Side-chain replacements in a minibinder against a bacterial HugZ family protein

Target, a bacterial HugZ family protein: MENTVAKTDTGDDFSSVQSQLAGLLSSRQSLVFSTCDAQGLSELGVAPFVYDEGDFAVLLSNLAPHTQHLLHSPHIQVMLLEDEAETRQPYARVRMSVSCAAQRLARSEARSDAVFELMQARFGSIVPLLRDLDDFHVFILTPKYGRFIAGFGKAYRLEGVSVVEHLRG

Starting minibinder: DEEEEEEYERFMSMLEIDSEDLLERLLPIAWRKFFRAVREGSPEAPSYLNIARVIKRALRRSRRRR

Backbone model:
């Protein structure tokens, strides 16, 4: 995982926190996500992912309710969090939550092929099997705004996945 | 290969679809890819065989729980 430039500076150096976020991002194989239908009713899901060119990429089945939600409202909340076994204090569990714009890729797009190759490299031969099912599609999830919690009193505002502000208080 | 099976099962549960129906759809695809890989001399043949076996075993477990 490449580090982004951490200094946006109004006086703060976020390089250490940015490295912590990068560590969380690189260590996770799946993300938790939330979608909403037209009436505002939400659905949670979990998906394996790859992080590519500043976007999360996942495979979603059209048979799932969350996928149908994205056809109506292409907004998705994404969360990555450390494992419970690694968490000393549950209230301070390290985690990232970002609002993303979702886009389904057509199977004919070169990026769809590239994502399937990345997914196969990461998750193995199951991926070509899923690729042969008509209902699975690549979705690109582009981070816009979010928060990163690195511990007690360590909450930060994100633009994309870049740390830009310490949230005091 | 119990470690590989556990990782596969975790991956499948993350898809949040009826796993038995999905497994039934995937098994013939896995066999087709395996036999094609064997015919073509592809180094991926063992991987497809392993996946097919994991799917078949998972289907037997799912049916017993019902």
């Amino acid at each position: 995982m490449e580090n982004t430039v951490a200094k946006t500076d109004t006086g703060d150096d976020f390089s250490s926190v940015q490295s912590q976020l990068a560590g969380l991002l690189s260590s996770r194989q799946s993300l938790v996500f939330s979608t909403c239908d037209a009436q505002g009713l939400s659905e949670l899901g979990v998906a394996p992912f790859v992080y590519d060119e500043g976007d999360f990429a996942v495979l979603l089945s059209n048979l799932a309710p969350h996928t149908q939600h994205l056809l109506h409202s292409p907004h998705i909340q994404v969360m990555l969090l450390e494992d419970e076994a690694e968490t000393r204090q549950p209230y301070a569990r390290v985690r990232m939550s970002v609002s993303c714009a979702a886009q389904r890729l057509a199977r004919s797009e070169a990026r769809s092929d590239a994502v399937f190759e990345l997914m196969q490299a990461r998750f193995g031969s199951i991926v070509p099997l899923l690729r042969d099912l008509d209902d699975f599609h690549v979705f690109i999830l582009t981070p816009k705004y979010g928060r990163f919690i690195a511990g007690f009193g360590k909450a930060y505002r994100l633009e994309g996945v870049s740390v830009v502000e310490h949230l005091r208080g | 290969d119990e470690e590989e099976e556990e990782e596969y099962e975790r991956f499948m549960s993350m898809l949040e679809i009826d796993s038995e129906d999905l497994l039934e759809r995937l098994l013939p695809i896995a066999w087709r890819k395996f036999f094609r890989a064997v015919r073509e001399g592809s180094p991926e043949a063992p991987s497809y065989l392993n996946i097919a076996r994991v799917i078949k075993r998972a289907l037997r477990r799912s049916r017993r729980r019902r």

All structures and binding outcomes here come from computed models, not from measurements.

The first variant is F11Y/R25Y/I51A. The binder's Phe11 sits among the target's Pro48, Phe123, Ile126 and Leu130, its Arg25 lies against Leu133 and forms a salt bridge with Asp135, and its Ile51 touches Ser125. Predicted binding drops sharply. The variant cannot be placed reliably on the target, so the cause is open, though a hydroxyl in a nonpolar patch and a lost charge pair are both plausible costs.

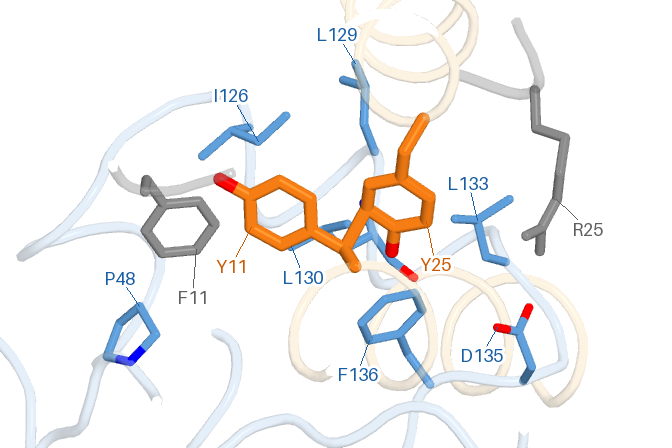
F11Y and R25Y laid onto the earlier design's pose near Pro48, Ile126, Leu133 and Asp135, with old side chains gray, new ones orange and target residues blue. Each close-up shows one of several predicted models, with close polar atoms joined by dashes; only those that persist from model to model count as bonds in the text.

L22V/I29A shortens two residues in the binder's second helix. Leu22 only grazes the target's Leu133 and Phe136, while Ile29 rests against Leu129, Asp132 and Leu133. Against the starting design, its predicted binding is judged worse. Val22 skims the target's Leu63, Ala29 hardly reaches Leu129, and the binder's Leu15 loses Leu130. The lost nonpolar bulk at position 29 is the likelier cause.

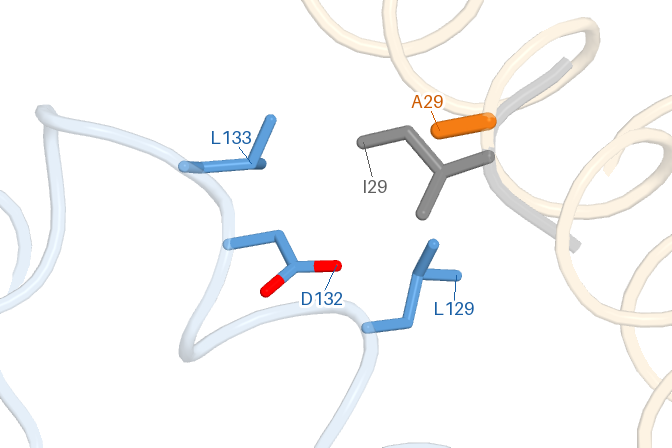
I29A beside the target's Leu129, Asp132 and Leu133.

L15M/K33V replaces the binder's Leu15, which touches the target's Leu130, and Lys33, which lies along Pro128 and Leu129 and pairs with Asp132. The model says the interface weakens greatly. Met15 meets Pro48 instead, Val33 only brushes Asp132, and the binder's Met12 loses the target's Ile126. Valine offers neither lysine's reach nor its charge, which may explain much of the loss.

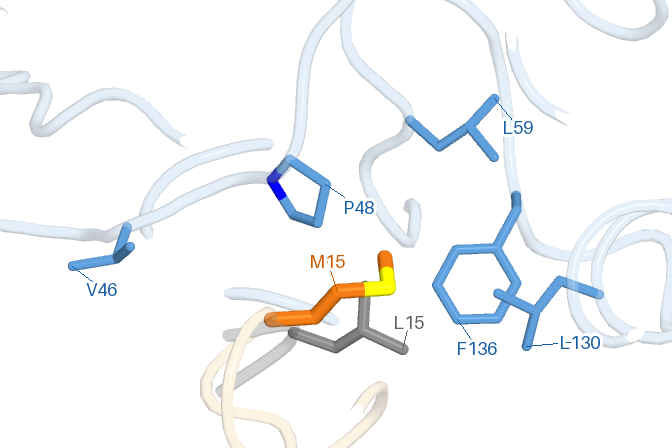
L15M among the target's Pro48, Leu59, Leu130 and Phe136.

L15I/A30L/K33W changes the same two binder residues along with Ala30, which sits against the target's Leu129. This combination is predicted to hurt binding badly. No dependable bound structure emerges. Larger side chains at 30 and 33 could crowd Leu129, and tryptophan cannot form the salt bridge, but the effects cannot be separated.

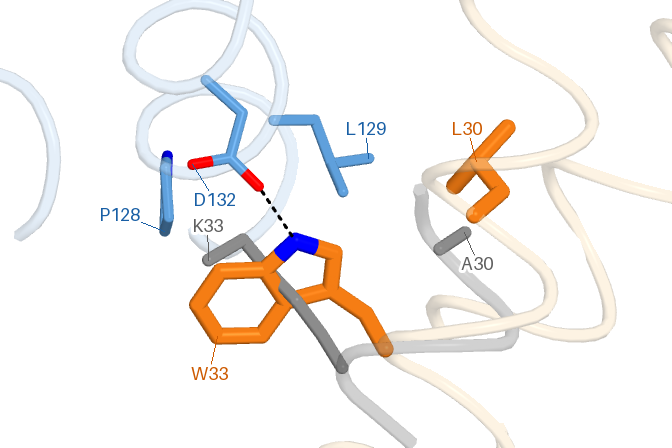
K33W and A30L near the target's Pro128, Leu129 and Asp132.

M12A/I29L/I51H alters all three binder helices, where Met12 touches the target's Ile126, Ile29 spans Leu129, Asp132 and Leu133, and Ile51 meets Ser125. The modelled grip is looser than before. His51 hydrogen-bonds to Ser125 and reaches Leu129, but Ala12 makes no lasting contact and Leu29 lets go of Leu129. The binder's Phe11 and Leu15 also lose Phe123 and Leu130, respectively, and its Glu16 nears the target's like-charged Glu43. These losses appear to outweigh the new bond.

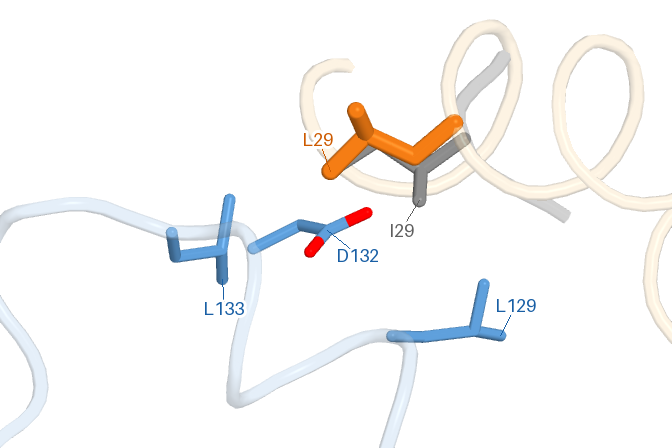
I29L beside the target's Leu129, Asp132 and Leu133.

L15M/E16D/L22V changes the binder's Leu15, against the target's Leu130, its loop residue Glu16, against Gly45, and Leu22, at the fringe of Leu133 and Phe136. Binding is predicted to be about unchanged, so the starting design stays. Met15 meets Pro48 and Leu59, Asp16 loses contact, and Val22 skims Leu133. The binder's Ile17 picks up Leu130 while Met12 loses Ile126. Since L15M and L22V are tolerated here, suspicion for the earlier losses shifts toward K33V and I29A.

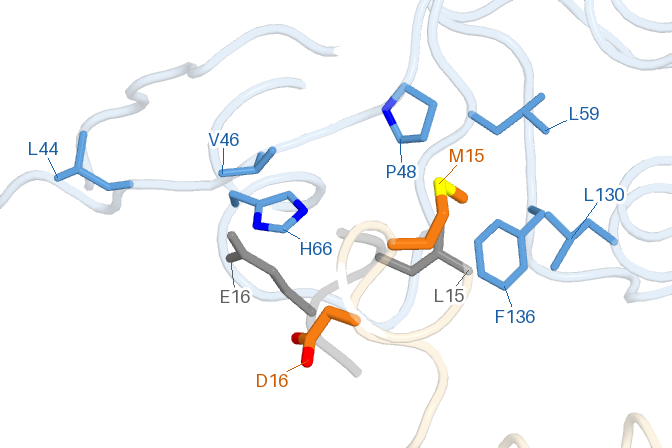
L15M and E16D with target residues including Val46, Pro48, Leu59 and Leu130.

A30G/R53M replaces the binder's Ala30, against the target's Leu129, and Arg53, which has no steady contact. Predicted binding goes up, and this becomes the best design so far. Gly30 only grazes Leu129 and Met53 makes no lasting contact, but the binder's Tyr48 gains Pro128 and Ile51 gains Leu129. Removing a methyl group may let the third helix settle closer, although R53M could also contribute.

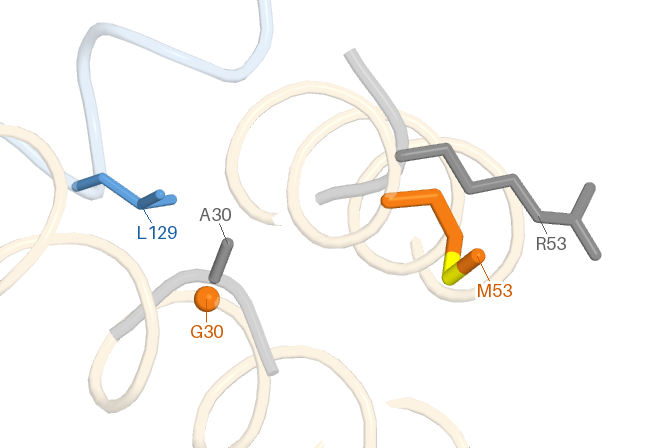
A30G and R53M, with the target's Leu129.

On this new background comes M14E/K33H/A58V. The binder's Met14 lies against the target's Ser30, Val46 and Pro48, Lys33 still covers Pro128 and Leu129 and pairs with Asp132, and Ala58 has no steady contact. Its computed binding is judged worse. Glu14 hydrogen-bonds to Ser30 and keeps Val46 but not Pro48. His33 keeps its neighbors, trading the salt bridge for a hydrogen bond, and Val58 stays clear of the target. The binder's Tyr8, Phe11 and Ile51 lose Ile126, Leu130 and Leu129, respectively, suggesting a poorer overall fit.

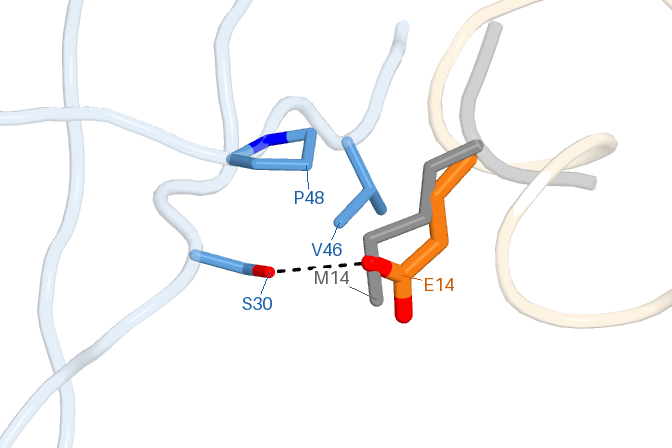
M14E beside the target's Ser30, Val46 and Pro48.

K33Y/N50S/I51A replaces that same salt-bridging binder lysine, Asn50, which has no steady contact, and Ile51, now against the target's Ser125, Ile126 and Leu129. The model says the interface weakens. Tyr33 touches Leu129 and Asp132 but loses Pro128 and the charge pair, Ser50 adds no contact, and Ala51 only skims Leu129. The missing polar link to Asp132 is a plausible cause, perhaps compounded by thinner packing.

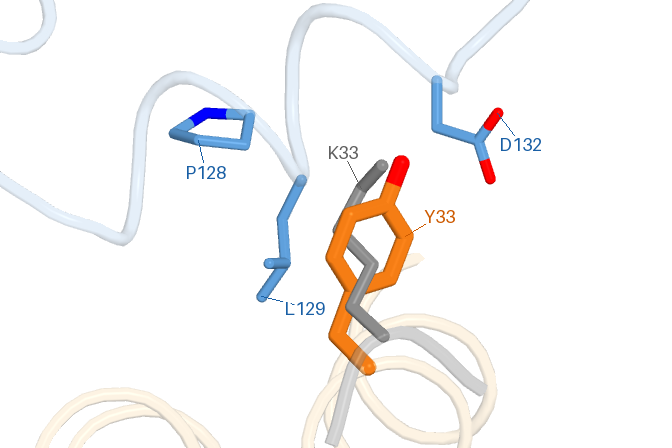
K33Y beside the target's Pro128, Leu129 and Asp132.

M14W/I29W/I55W puts tryptophan in each binder helix. Met14 touches the target's Ser30, Val46 and Pro48, Ile29 touches Leu129, Asp132 and Leu133, and Ile55 grazes Leu129. These replacements are predicted to hurt binding severely. The model finds no trustworthy placement. The large, rigid rings may not fit, though no single one can be blamed.

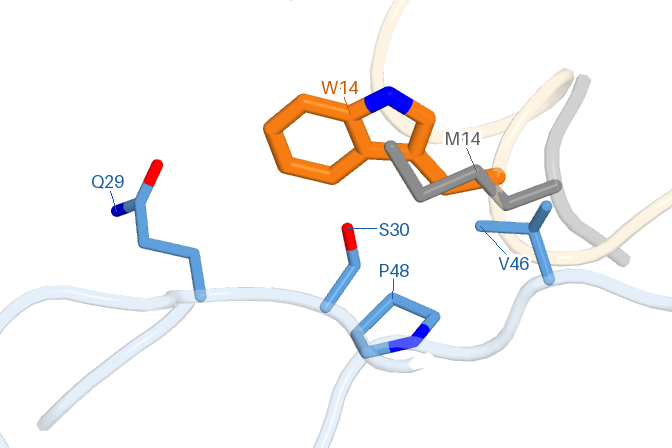
M14W near the target's Gln29, Ser30, Val46 and Pro48.

F11L/I51R changes the binder's Phe11, in the patch formed by the target's Pro48, Phe123, Ile126 and Leu130, and Ile51, against Ser125, Ile126 and Leu129. The predicted grip is far looser than before. Again the bound arrangement is too uncertain to read. Leucine is smaller but still nonpolar, whereas arginine brings a long, charged side chain to a largely nonpolar surface, making it the likelier problem.

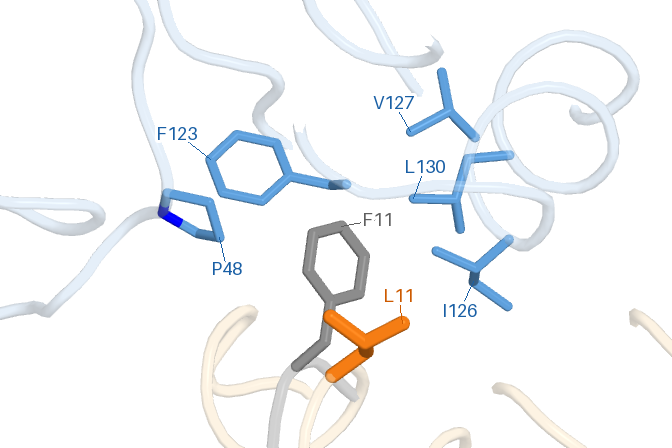
F11L near the target's Pro48, Phe123, Ile126 and Leu130.

Y8F/M12L changes two residues of the binder's first helix that both touch the target's Ile126. Binding is predicted to stay about the same, and the variant is not carried forward. Phe8 keeps Ile126 while Leu12 loses it. The binder's Met14 also loses Ser30, and Glu16 loses a hydrogen bond to the backbone of Val46. These contacts seem to matter little in this background.

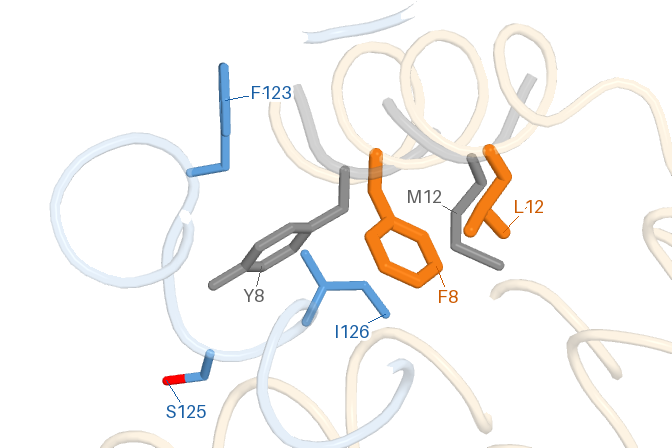
Y8F and M12L near the target's Phe123, Ser125 and Ile126.

L15Q/I51A replaces the binder's Leu15, now against the target's Leu130 and Phe136, and Ile51, against Ser125, Ile126 and Leu129. Predicted binding goes down. Gln15 keeps only Phe136, and Ala51 just brushes Ser125 and Leu129. A polar amide probably suits the nonpolar site at 15 poorly, though the smaller residue at 51 may share the cost.

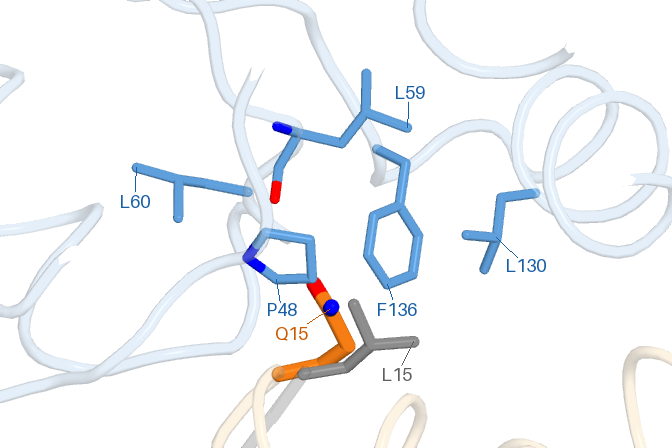
L15Q among the target's Pro48, Leu59, Leu130 and Phe136.

M14E/K33H/Y48F changes the binder's Met14, against the target's Ser30, Val46 and Pro48, Lys33, by Pro128, Leu129 and Asp132, and Tyr48, against Ser125, Pro128 and Leu129. Its computed binding is judged better, making it the best design so far. Glu14 hydrogen-bonds to Ser30 and this time keeps both Val46 and Pro48. His33 hydrogen-bonds to Asp132, and Phe48 retains tyrosine's contacts.

Elsewhere, the binder's Tyr8 gains a hydrogen bond to the backbone of Ser125, Leu15 trades Leu130 for Pro48, Ile17 trades Ser61 for Leu130, and Glu16 loses its backbone bond. M14E/K33H fared worse alongside A58V, so the difference lies with adding Y48F, omitting A58V, or both. Phenylalanine may sit more easily by Pro128 and Leu129 without a hydroxyl to satisfy.

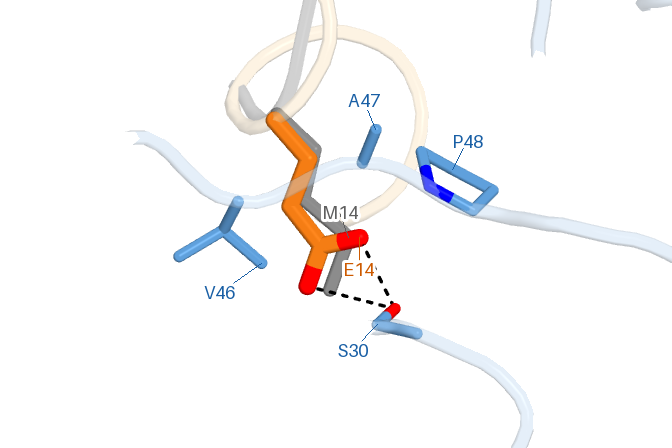
M14E beside the target's Ser30, Val46, Ala47 and Pro48.

F11L/M12L/I51A builds on that design. The binder's Phe11 touches the target's Pro48, Phe123, Ile126 and Leu130, Met12 touches Ile126, and Ile51 touches Ile126 and Leu129. The model says the interface strengthens, and this becomes the best design so far. Leu11 keeps Pro48 and Phe123, while Leu12 and Ala51 both meet Ile126. The binder's Arg10 gains a hydrogen bond to Ser30 and Leu22 reaches Asp135, though Ile17 loses Leu130. Each replacement has appeared before without a gain, so the benefit seems to depend on context, perhaps because smaller side chains together let the helices reseat.

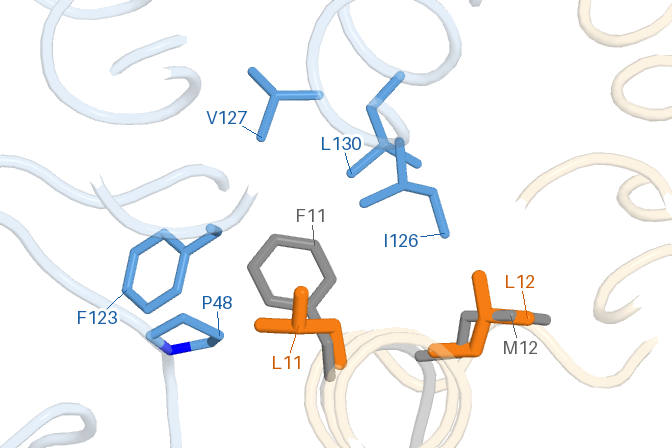
F11L and M12L near the target's Pro48, Phe123, Ile126 and Leu130.

Y8R/I29L/E44D is made on this updated design. The binder's Tyr8 lies against the target's Gly124 and Ile126 and hydrogen-bonds to the backbone of Ser125, Ile29 spans Leu129, Asp132 and Leu133, and Glu44 hydrogen-bonds to Gln120. The combination is predicted to hurt binding greatly. Arg8 and the shorter Asp44 make no steady contact, and Leu29 again loses Leu129. The target's Phe136 loses Leu15 and Ile17 but gains Leu22, which leaves Asp135. Losing hydrogen bonds and nonpolar packing together probably explains the drop.

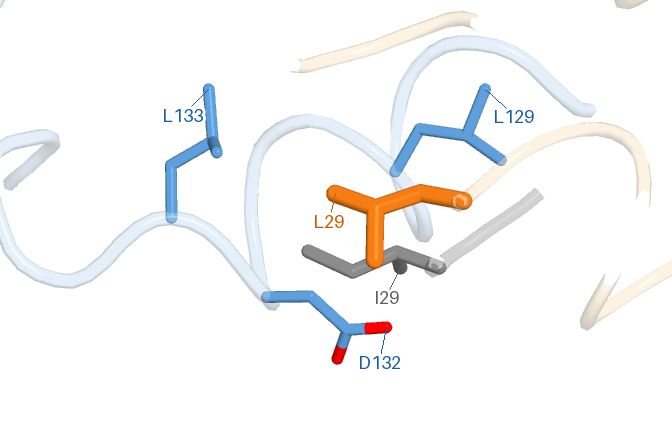
I29L beside the target's Leu129, Asp132 and Leu133.

The best design overall carries A30G/R53M, M14E/K33H/Y48F and F11L/M12L/I51A. It is predicted to bind far better than the start, with a confidently modelled interface.

Final minibinder: DEEEEEEYERLLSELEIDSEDLLERLLPIGWRHFFRAVREGSPEAPSFLNAAMVIKRALRRSRRRR

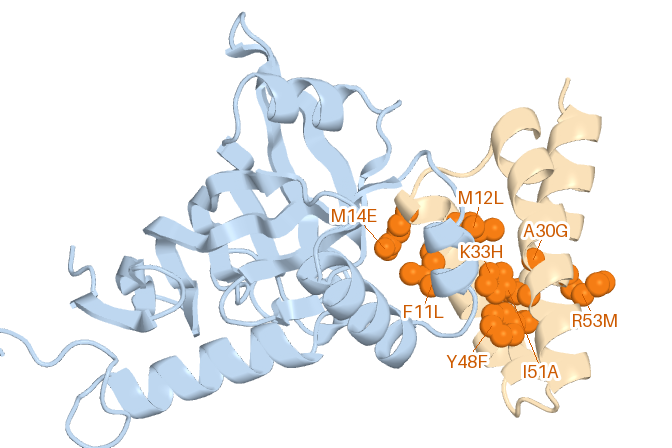
The final complex, with the target pale blue, the binder pale orange and side chains that differ from the start as orange spheres.

The predictions favor moderately sized nonpolar side chains over the target's stretch from Phe123 to Leu133 and the neighboring Pro48, Leu59 and Phe136. On the binder, that means leucine at 11, 12, 15 and 26, isoleucine at 17 and 29, and aromatic rings at 8 and 48. Ile29 is worth keeping, since every variant replacing it fares worse, though always alongside other changes. Glycine at 30 and alanine at 51 suit the final arrangement, but the alanine appears in a gain only with Leu11 and Leu12.

Around this core, the models favor polar partners that can reach the target: the binder's Arg25 for Asp135, Arg32 and His33 for Asp132, Arg10 for Gln29 and Ser30, Glu14 for Ser30, Glu44 for Gln120, and Tyr8 for the backbone of Ser125. They disfavor combinations that add tryptophan at the interface, put glutamine at 15 or arginine at 8 or 51, or leave position 33 without a polar bond to Asp132. No replacement was tested alone, so these preferences are best taken in the combinations that produced them.